Researcher: One histidine stands out on this target, a TetR-family transcriptional regulator from Megasphaera. It sits in a short loop, between a glycine and a phenylalanine, just past a helix carrying two neighbouring glutamates. The starting binder is a nanobody, and numbers run straight along each chain. The sequences are:

Target: MTKGEETKEKIIRQAAGLFWAKGYTATGVQDVLTAAGVTKGSFYFYFKSKKDVGFAAADFYETQVLGMMEGFAAREGTWESFIRSVVSVMIEEAEAGHFYGCPFSVLGMEIAFTEPDLAKAFLQGLEKIRALFQKVLLRSGIAEGQAESASRFLMTAYEGYLLQYRLSKDIQWLRSMRDDLAGMKLSASRP
Starting binder: QVQLVESGGGLVQVGGSLRLSCVVSGSFNSNHGTGWYRQAPGKRREMVADISFLYSTKYAGSVKGRFTISRDNAKKTSYLQMNNVKPEDTGVYYCRLFTSDSYWGQGTQVTVSS

Predicted starting complex, target first:
Amino acid sequence: MTKGEETKEKIIRQAAGLFWAKGYTATGVQDVLTAAGVTKGSFYFYFKSKKDVGFAAADFYETQVLGMMEGFAAREGTWESFIRSVVSVMIEEAEAGHFYGCPFSVLGMEIAFTEPDLAKAFLQGLEKIRALFQKVLLRSGIAEGQAESASRFLMTAYEGYLLQYRLSKDIQWLRSMRDDLAGMKLSASRP
Amino acid sequence: QVQLVESGGGLVQVGGSLRLSCVVSGSFNSNHGTGWYRQAPGKRREMVADISFLYSTKYAGSVKGRFTISRDNAKKTSYLQMNNVKPEDTGVYYCRLFTSDSYWGQGTQVTVSS
Repeated sequence: MTKGEETKEKIIRQAAGLFWAKGYTATGVQDVLTAAGVTKGSFYFYFKSKKDVGFAAADFYETQVLGMMEGFAAREGTWESFIRSVVSVMIEEAEAGHFYGCPFSVLGMEIAFTEPDLAKAFLQGLEKIRALFQKVLLRSGIAEGQAESASRFLMTAYEGYLLQYRLSKDIQWLRSMRDDLAGMKLSASRP
Repeated sequence: QVQLVESGGGLVQVGGSLRLSCVVSGSFNSNHGTGWYRQAPGKRREMVADISFLYSTKYAGSVKGRFTISRDNAKKTSYLQMNNVKPEDTGVYYCRLFTSDSYWGQGTQVTVSS
């Protein structure tokens, strides 16, 4: 990896983490410089604005979160095993002190009315998660005509648990999430 | 199954540097956090540093500013860069994968000499 690529990735990772933990609006460019250990000139060589970094952070979270979920989707044969695996990663991260809720909804909700084009990038991440839920549900035997609505309900519940965790910092919300989403009775087609 | 293999340990002089590596193999992907722990003779195993799959990091107070954890997901590798080492850094360093079953490496010895 080149020195330039390492620097750009470090800026993105540090900015994404600050945005997720303390908020997009609350995070200034100077906070990112300090966290990444880079100069102002180096930052502006790669990014024209904080907003450009915001788009890169959205792409970073999409790549990492969807990559994780797609990996489990490829390996797990049922909705139950898929969603237990996904939420178990969140529990592991929370136990290590590295989990701040859903990065897409946390950031998208904050800026929905002030930075609508950036908020749209986070919303697209949420839609990709919903679409993956639908795909896994179809493979698990849910009827094709019910899979989209079931995926929307599960996505809503998914976000509700993550919101409660972010507000309370109580890991029991994640443990309940794992059991409740995995154990939800969804109508299945008869073979 | 998942296997973790540490390398890079050895003898290092006080004030020197050493880089430890942990390669994760088997059916693992990069969607789990990893950590480094150490155990000195007669002491409990203690956390040194950990890194989430989203690259968030935490450090024990005794190593903050001197040690840096990183990861390369393409290589399935976690690194611990140890700078300005002290005698109290002597011990066996273990890599850990944060899963429900918790996988550990066999450890690599680090000995800091004056």

Modeller: The histidine is His98, and the glutamates are Glu92 and Glu93. The starting binder reaches this area with its three variable loops, CDR1, CDR2 and CDR3. Nothing here is measured at the bench: the structures are modelled, and each effect is called from how a structure prediction model scores the interface. Whether any of these designs really binds is unknown.

Researcher: Start in CDR2. After S52N, how well does this binder bind?

Modeller: Probably much less well than before, so the baseline stays. In the baseline, the binder's Ser52 hydrogen-bonds to the target's Glu93 and rests against His98. The model can't place the Asn52 variant with confidence, so there are no new contacts to read. Asparagine is also polar, so its larger size may be the problem.

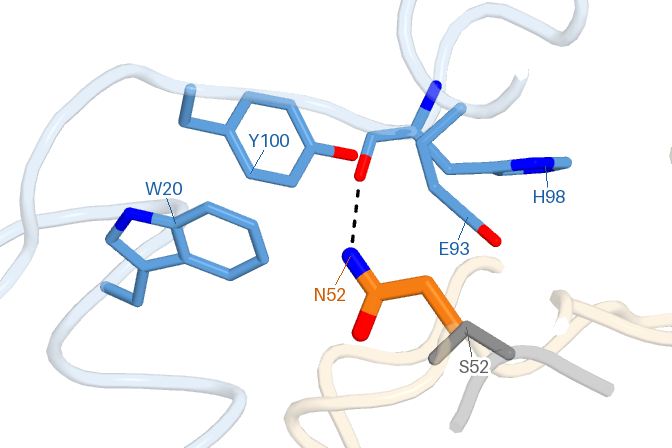
Close-up of S52N, with the old side chain in gray, the new one in orange and target residues Trp20, Glu93, His98 and Tyr100 in blue. In every panel, a dashed line is a polar contact in that particular model; the text counts only contacts that most of the models share.

Researcher: Is Y55W + S56R, also in CDR2, a neutral change as far as binding goes?

Modeller: No, it's predicted to be detrimental, and neither mutation is kept. Trp55 touches Arg13 and Phe60 just as Tyr55 does. Ser56 gives up its hydrogen bond to His98; Arg56 bonds instead to Tyr100 and the backbone of Gly17, and lies against Trp20, His98 and Tyr100. Elsewhere, the binder's His32 loses its hydrogen bond to Glu92. The new contacts evidently don't make up for the losses, but the pair can't be split into separate effects.

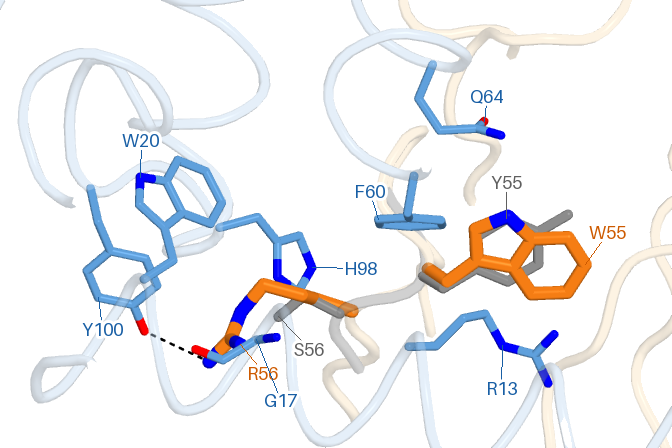
Close-up of Y55W + S56R beside target residues Arg13, Gly17, Trp20, Phe60, His98 and Tyr100.

Researcher: Next is F53Y + S100A, one mutation in CDR2 and one in CDR3. May I ask whether this variant binds the target less or more avidly than the baseline?

Modeller: More avidly, by prediction, and both mutations are carried forward. Phe53 sits against Met68, Val89 and Glu93. Tyr53 keeps all three and adds Gln64, perhaps because its hydroxyl suits a polar neighbour. Residue 100 bonds to Glu92 through its own backbone, and Ala100 still does. Which mutation brings the gain isn't settled, since they come together.

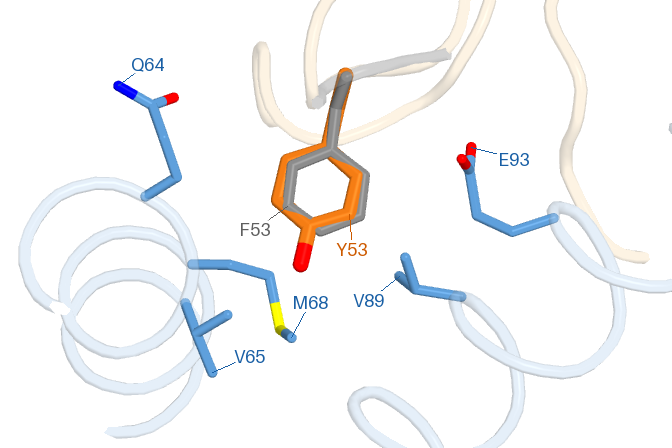
Close-up of F53Y near target residues Gln64, Met68, Val89 and Glu93.

Researcher: From that new baseline, is Y53R expected to be affinity-enhancing or affinity-reducing?

Modeller: Expected to be reducing, so Tyr53 stays. Arg53 still touches Met68, Val89 and Glu93 but loses Gln64. Nearby, Asn31 comes off Met68 and Lys58 comes off Gly97, while Asp50 gains packing on His98. Arginine's charge could pair with Glu93, yet it is probably a poor match for the nonpolar Met68 and Val89.

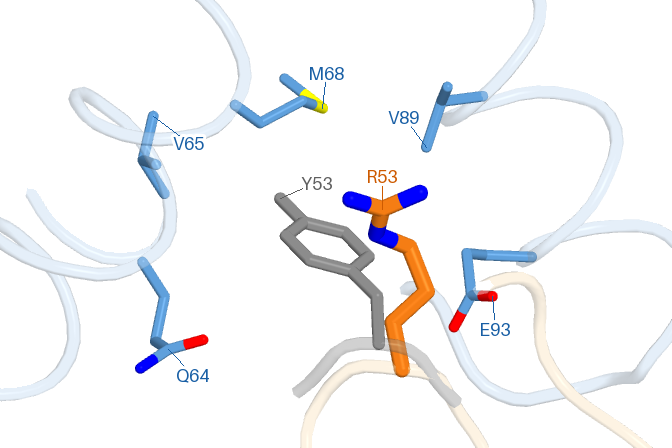
Close-up of Y53R near target residues Gln64, Met68, Val89 and Glu93.

Researcher: Assume D50A + Y53N were introduced, both in CDR2. Is binding to the target predicted to drop?

Modeller: Yes, predicted to drop a long way, and the baseline is unchanged. Asp50 hydrogen-bonds to His98, and Tyr53 covers Gln64, Met68, Val89 and Glu93. The variant has no reliable placement. Both replacements are smaller, so lost contact at either position could be to blame; the step doesn't say which.

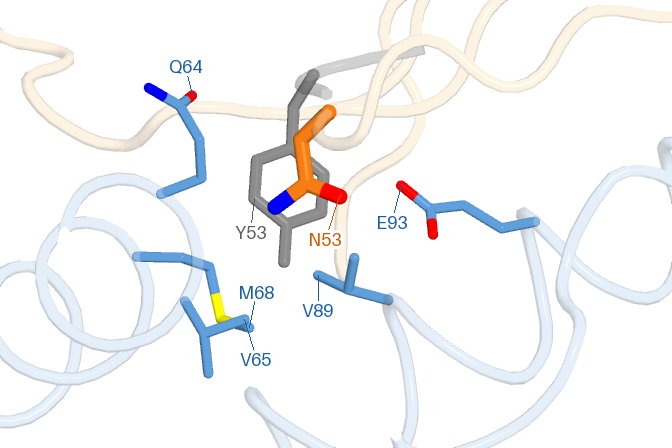
Close-up of the Y53N part of the double mutant, with target residues Gln64, Met68, Val89 and Glu93.

Researcher: Over to CDR1. After N29I, how well does this binder bind?

Modeller: Probably about as well as before, so the mutation isn't adopted. Asn29 only grazes Gly71, Phe72 and Arg75 on the target, and Ile29 makes no lasting contact at all. Its neighbour Phe28 picks up Arg75. With so little resting on this side chain, a level result seems reasonable.

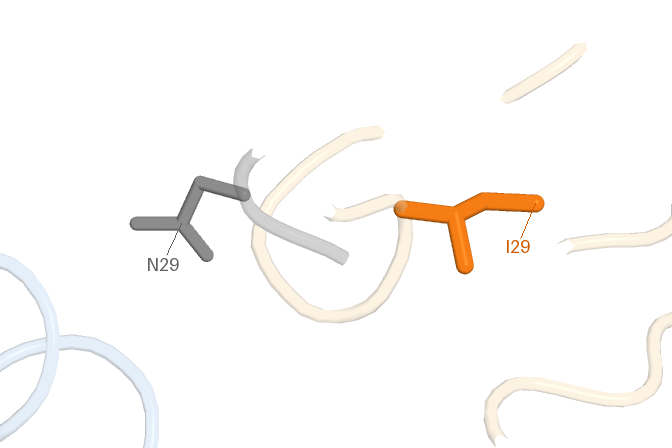
Close-up of N29I, the old binder laid onto the new pose, with no target residue near enough to draw.

Researcher: Is Y55H + S56G in CDR2 a neutral change as far as binding goes?

Modeller: No, it's predicted to be strongly detrimental, and the baseline holds. Tyr55 lies on Arg13, while Ser56 hydrogen-bonds to His98 and packs against it. The model finds no dependable position for the variant. Glycine has no side chain to keep the Ser56 contacts, but histidine arrives at the same time, so the blame can't be assigned from this step.

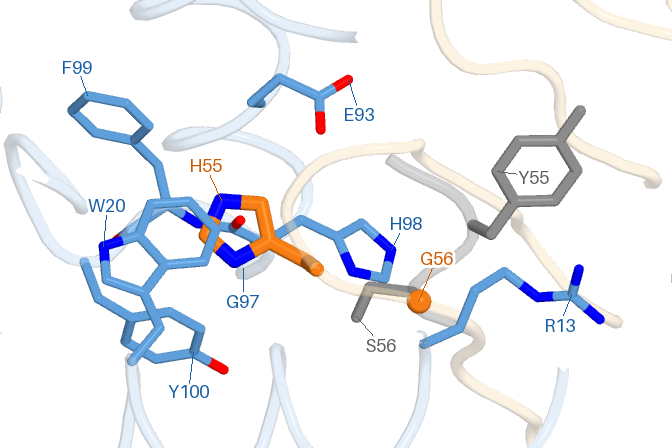
Close-up of Y55H + S56G, laid onto the earlier design's pose, with target residues Arg13, Trp20, His98 and Tyr100 among those drawn.

Researcher: Back to position 52. May I ask whether the S52V variant binds the target less or more avidly than the baseline?

Modeller: Less avidly, by prediction, so Ser52 remains. The binder settles in a different pose, where Val52 lies against Gly71, Phe72 and Arg75 instead of meeting Glu93 and His98. Valine can't replace serine's hydrogen bond to Glu93, and like asparagine it is larger than serine.

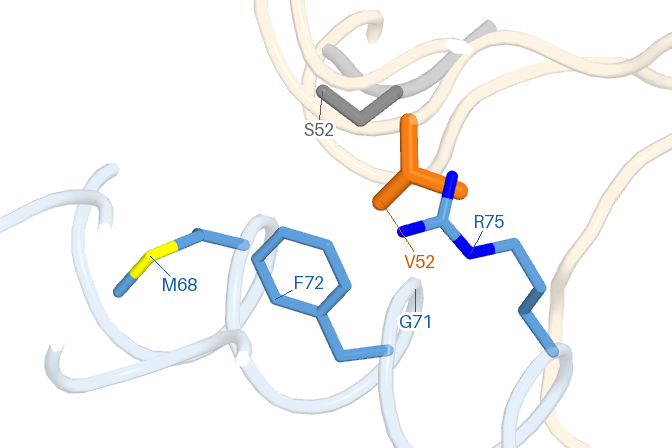
Close-up of S52V, the old binder laid onto the new pose, with target residues Met68, Gly71, Phe72 and Arg75.

Researcher: Now S56G by itself. Is it expected to be affinity-enhancing or affinity-reducing?

Modeller: Expected to be reducing, and by a large margin; Ser56 stays. The hydrogen bond and the packing on His98 both belong to a side chain that glycine lacks, which probably accounts for the fall. The variant again has no trustworthy pose. So this mutation alone is enough for a large predicted loss, and the earlier pair says little about Y55H.

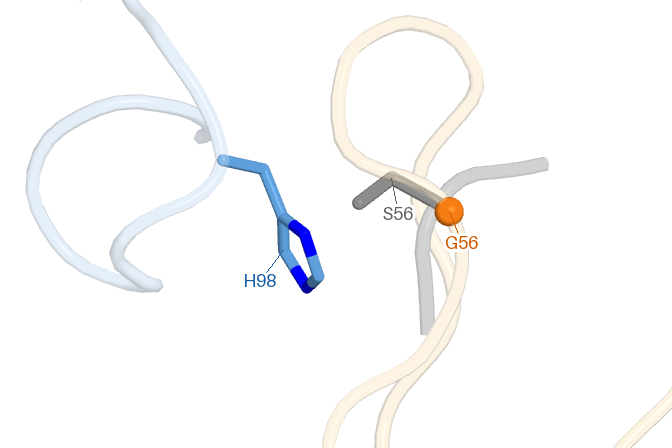
Close-up of S56G, laid onto the earlier design's pose, with target residue His98.

Researcher: Assume D50Y were introduced in CDR2. Is binding to the target predicted to drop?

Modeller: Yes, predicted to drop sharply, so Asp50 is retained. Asp50's hydrogen bond to His98 goes. Tyr50 bonds to Glu93 instead and packs on Glu93 and Ala96. Around it, Ser52 loses both Glu93 and His98, and Lys58 loses Gly97. A bulky ring here probably crowds out its neighbours.

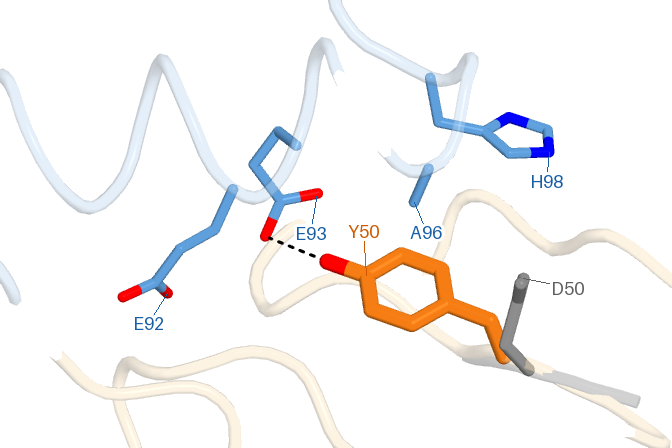
Close-up of D50Y near target residues Glu92, Glu93, Ala96 and His98.

Researcher: In CDR1, after H32F, how well does this binder bind?

Modeller: Probably better than before, and Phe32 joins the baseline. His32 has a hydrogen bond to Glu92. Phe32 gives that up and lies on Met68, Phe72 and Val89, a nonpolar patch that likely suits a nonpolar ring. The pose shifts too: Asn31 and Tyr53 gain backbone hydrogen bonds to Gln64, and Asp50 now packs on His98, while Ser52 loses its bond to Glu93.

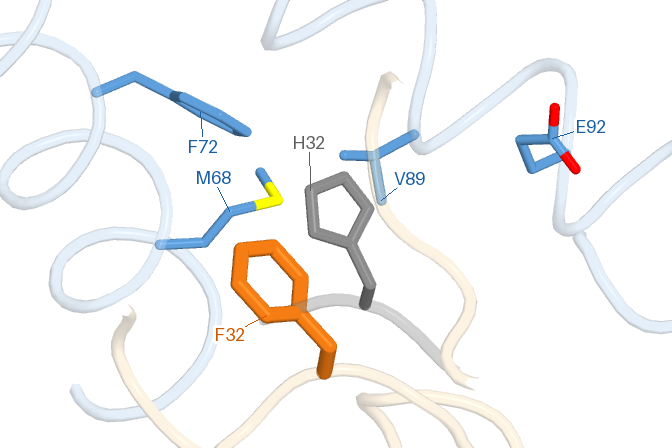
Close-up of H32F near target residues Met68, Phe72, Val89 and Glu92.

Researcher: Is K58N, at the far end of CDR2, a neutral change as far as binding goes?

Modeller: No, it's predicted to be detrimental, and Lys58 stays. Its own contacts don't explain this: lysine and asparagine both make only light contact with Ala96 and Gly97. The visible losses are elsewhere, in the backbone hydrogen bonds from Asn31 to Gln64 and from Tyr53 to Glu93, and in Ala100's packing on Phe72.

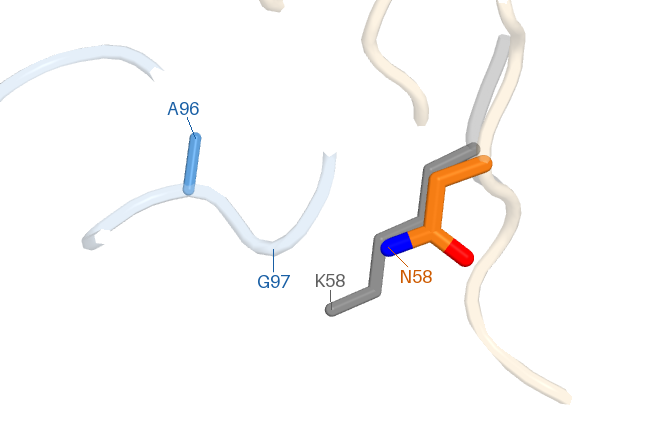
Close-up of K58N near target residues Ala96 and Gly97.

Researcher: In CDR3, may I ask whether the F98L variant binds the target less or more avidly than the baseline?

Modeller: Far less avidly, by prediction, so Phe98 is kept. The binder's Phe98 packs on the target's Glu92, Ala96 and His98; Leu98 only brushes Glu92 and Glu93. Ser52 and Ser56 gain hydrogen bonds to Glu93 and His98, but Phe32 slips off Met68. The smaller, non-aromatic side chain probably covers too little here.

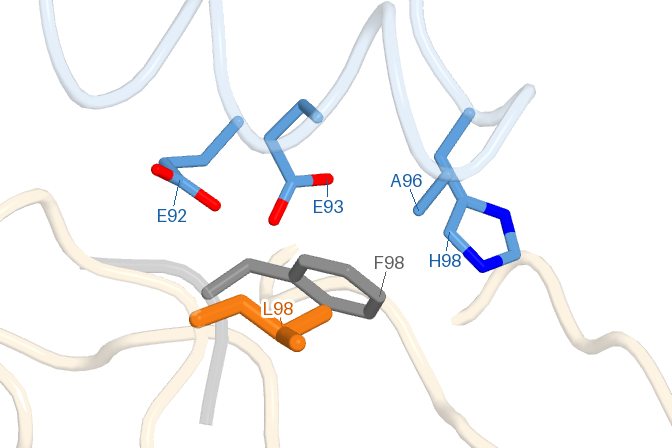
Close-up of F98L near target residues Glu92, Glu93, Ala96 and His98.

Researcher: Position 50 again. Is D50L expected to be affinity-enhancing or affinity-reducing?

Modeller: Expected to be enhancing, and Leu50 enters the baseline. Asp50 hydrogen-bonds to His98 and packs on it. Leu50 loses the bond but packs on both Ala96 and His98, and Ser52 gains a backbone hydrogen bond to His98. Asn31 loses its bond to Gln64. A mid-sized nonpolar side chain seems to suit Ala96, without the bulk of tyrosine.

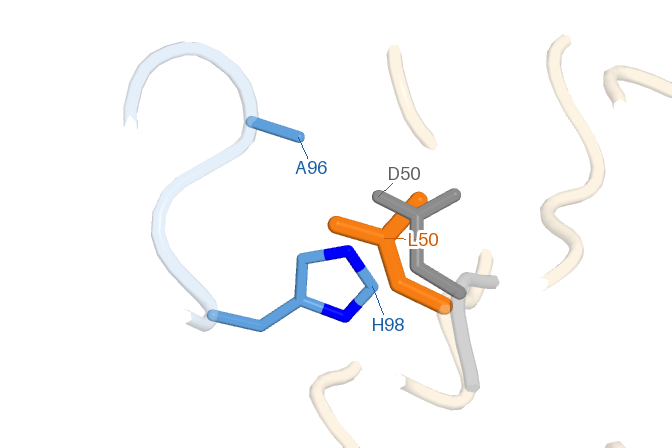
Close-up of D50L near target residues Ala96 and His98.

Researcher: Assume S52T were introduced. Is binding to the target predicted to drop?

Modeller: Yes, predicted to drop, so Ser52 stays. Thr52 touches Trp20, Glu93 and His98, but the backbone hydrogen bond to His98 is gone. Tyr53 leaves Phe99 and Ser56 leaves Tyr100, despite new contacts from Asn31 to Gln64 and Lys58 to His98. Threonine keeps serine's hydroxyl, so the extra bulk is again the likelier fault.

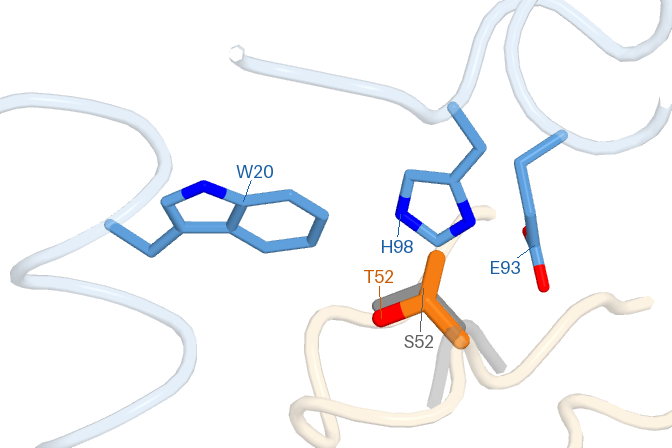
Close-up of S52T near target residues Trp20, Glu93 and His98.

Researcher: After I51Y + L54M, both in CDR2, how well does this binder bind?

Modeller: Probably far less well than before, and neither mutation is taken. Ile51 merely skims His98, whereas Leu54 is well buried among Trp20, Tyr61, Gln64 and Pro103. The model can't settle on a pose for the variant. Either mutation could be responsible, and the contacts don't decide between them.

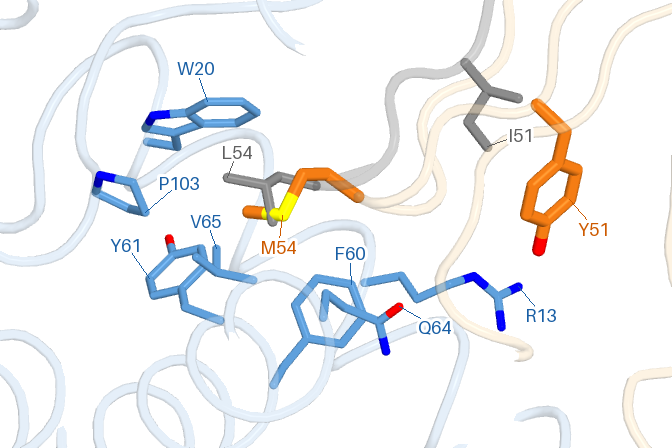
Close-up of I51Y + L54M, with target residues Trp20, Tyr61, Gln64 and Pro103 among those drawn.

Researcher: Is S52I a neutral change as far as binding goes?

Modeller: No, it's predicted to be strongly detrimental, and the baseline stands. Ser52 packs on Trp20 and His98 and holds His98 through its backbone. With Ile52 there is no confident placement to compare. Isoleucine is much bulkier than serine, in keeping with the other replacements here.

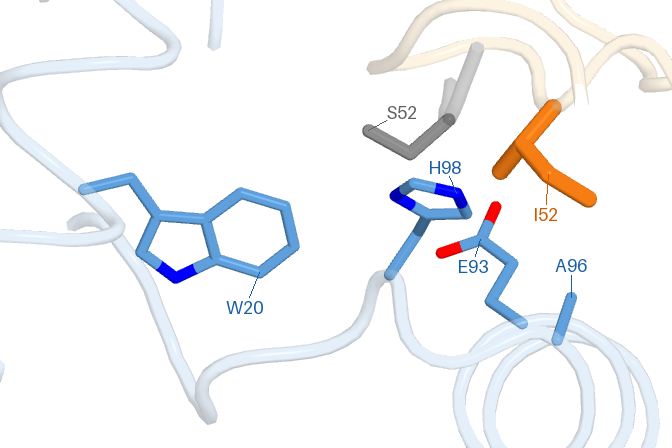
Close-up of S52I near target residues Trp20, Glu93, Ala96 and His98.

Researcher: In CDR1, may I ask whether the S30D variant binds the target less or more avidly than the baseline?

Modeller: More avidly, by prediction, and Asp30 is carried forward. The contacts don't explain why: neither Ser30 nor Asp30 holds any steady contact with the target.

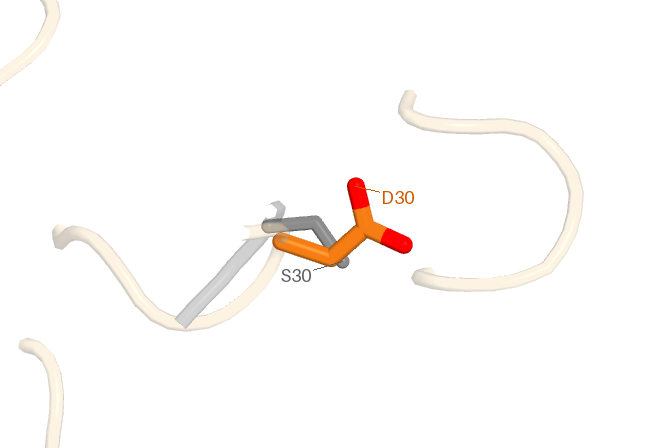
Close-up of S30D, with no target residue near enough to draw.

Researcher: Which design comes out best overall?

Modeller: This one, with S30D, H32F, D50L, F53Y and S100A together. It is predicted to be far better than the start.

Final binder: QVQLVESGGGLVQVGGSLRLSCVVSGSFNDNFGTGWYRQAPGKRREMVALISYLYSTKYAGSVKGRFTISRDNAKKTSYLQMNNVKPEDTGVYYCRLFTADSYWGQGTQVTVSS

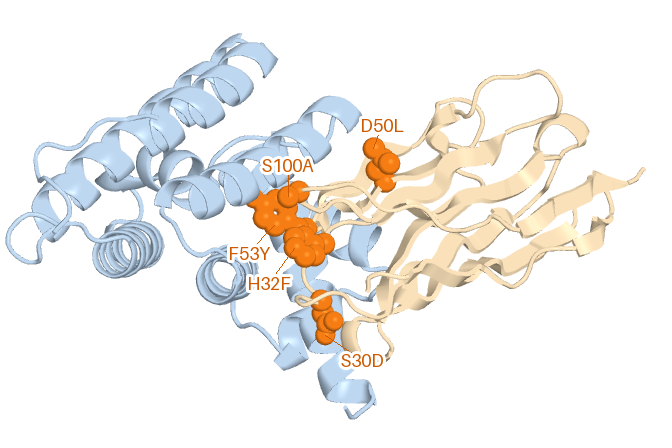
The whole final complex, target in pale blue and binder in pale orange, with the side chains that differ from the start as orange spheres.

Researcher: So what does this target want from a binder?

Modeller: The predictions favor nonpolar side chains over the greasy parts of the site. At position 32, phenylalanine on Met68, Phe72 and Val89 is preferred to histidine. At 98, phenylalanine beside Ala96 and His98 is strongly preferred to leucine. At 50, leucine improves on aspartate, while tyrosine does badly, though it is tried on an earlier baseline.

Around His98 and Trp20, small is better. Position 52 favors serine over asparagine, valine, threonine and isoleucine alike. Position 56 needs at least serine's side chain, since glycine alone costs a great deal.

At 53, tyrosine is favored over arginine; its advantage over phenylalanine is less certain, because S100A comes with it. Leu54 in its pocket and Tyr55 on Arg13 and Phe60 look worth keeping, but they are changed only alongside other residues. Lys58 is better than asparagine, and Asp30 better than serine, without a clear reason from contacts. Position 29 looks tolerant.

Glu92 is served in the final model by a salt bridge from Arg96 and a hydrogen bond from Ser102, neither of which is tested by mutation. What the predictions advise against is bulk at 52, a bare glycine at 56, a large ring at 50 and a charged side chain at 53.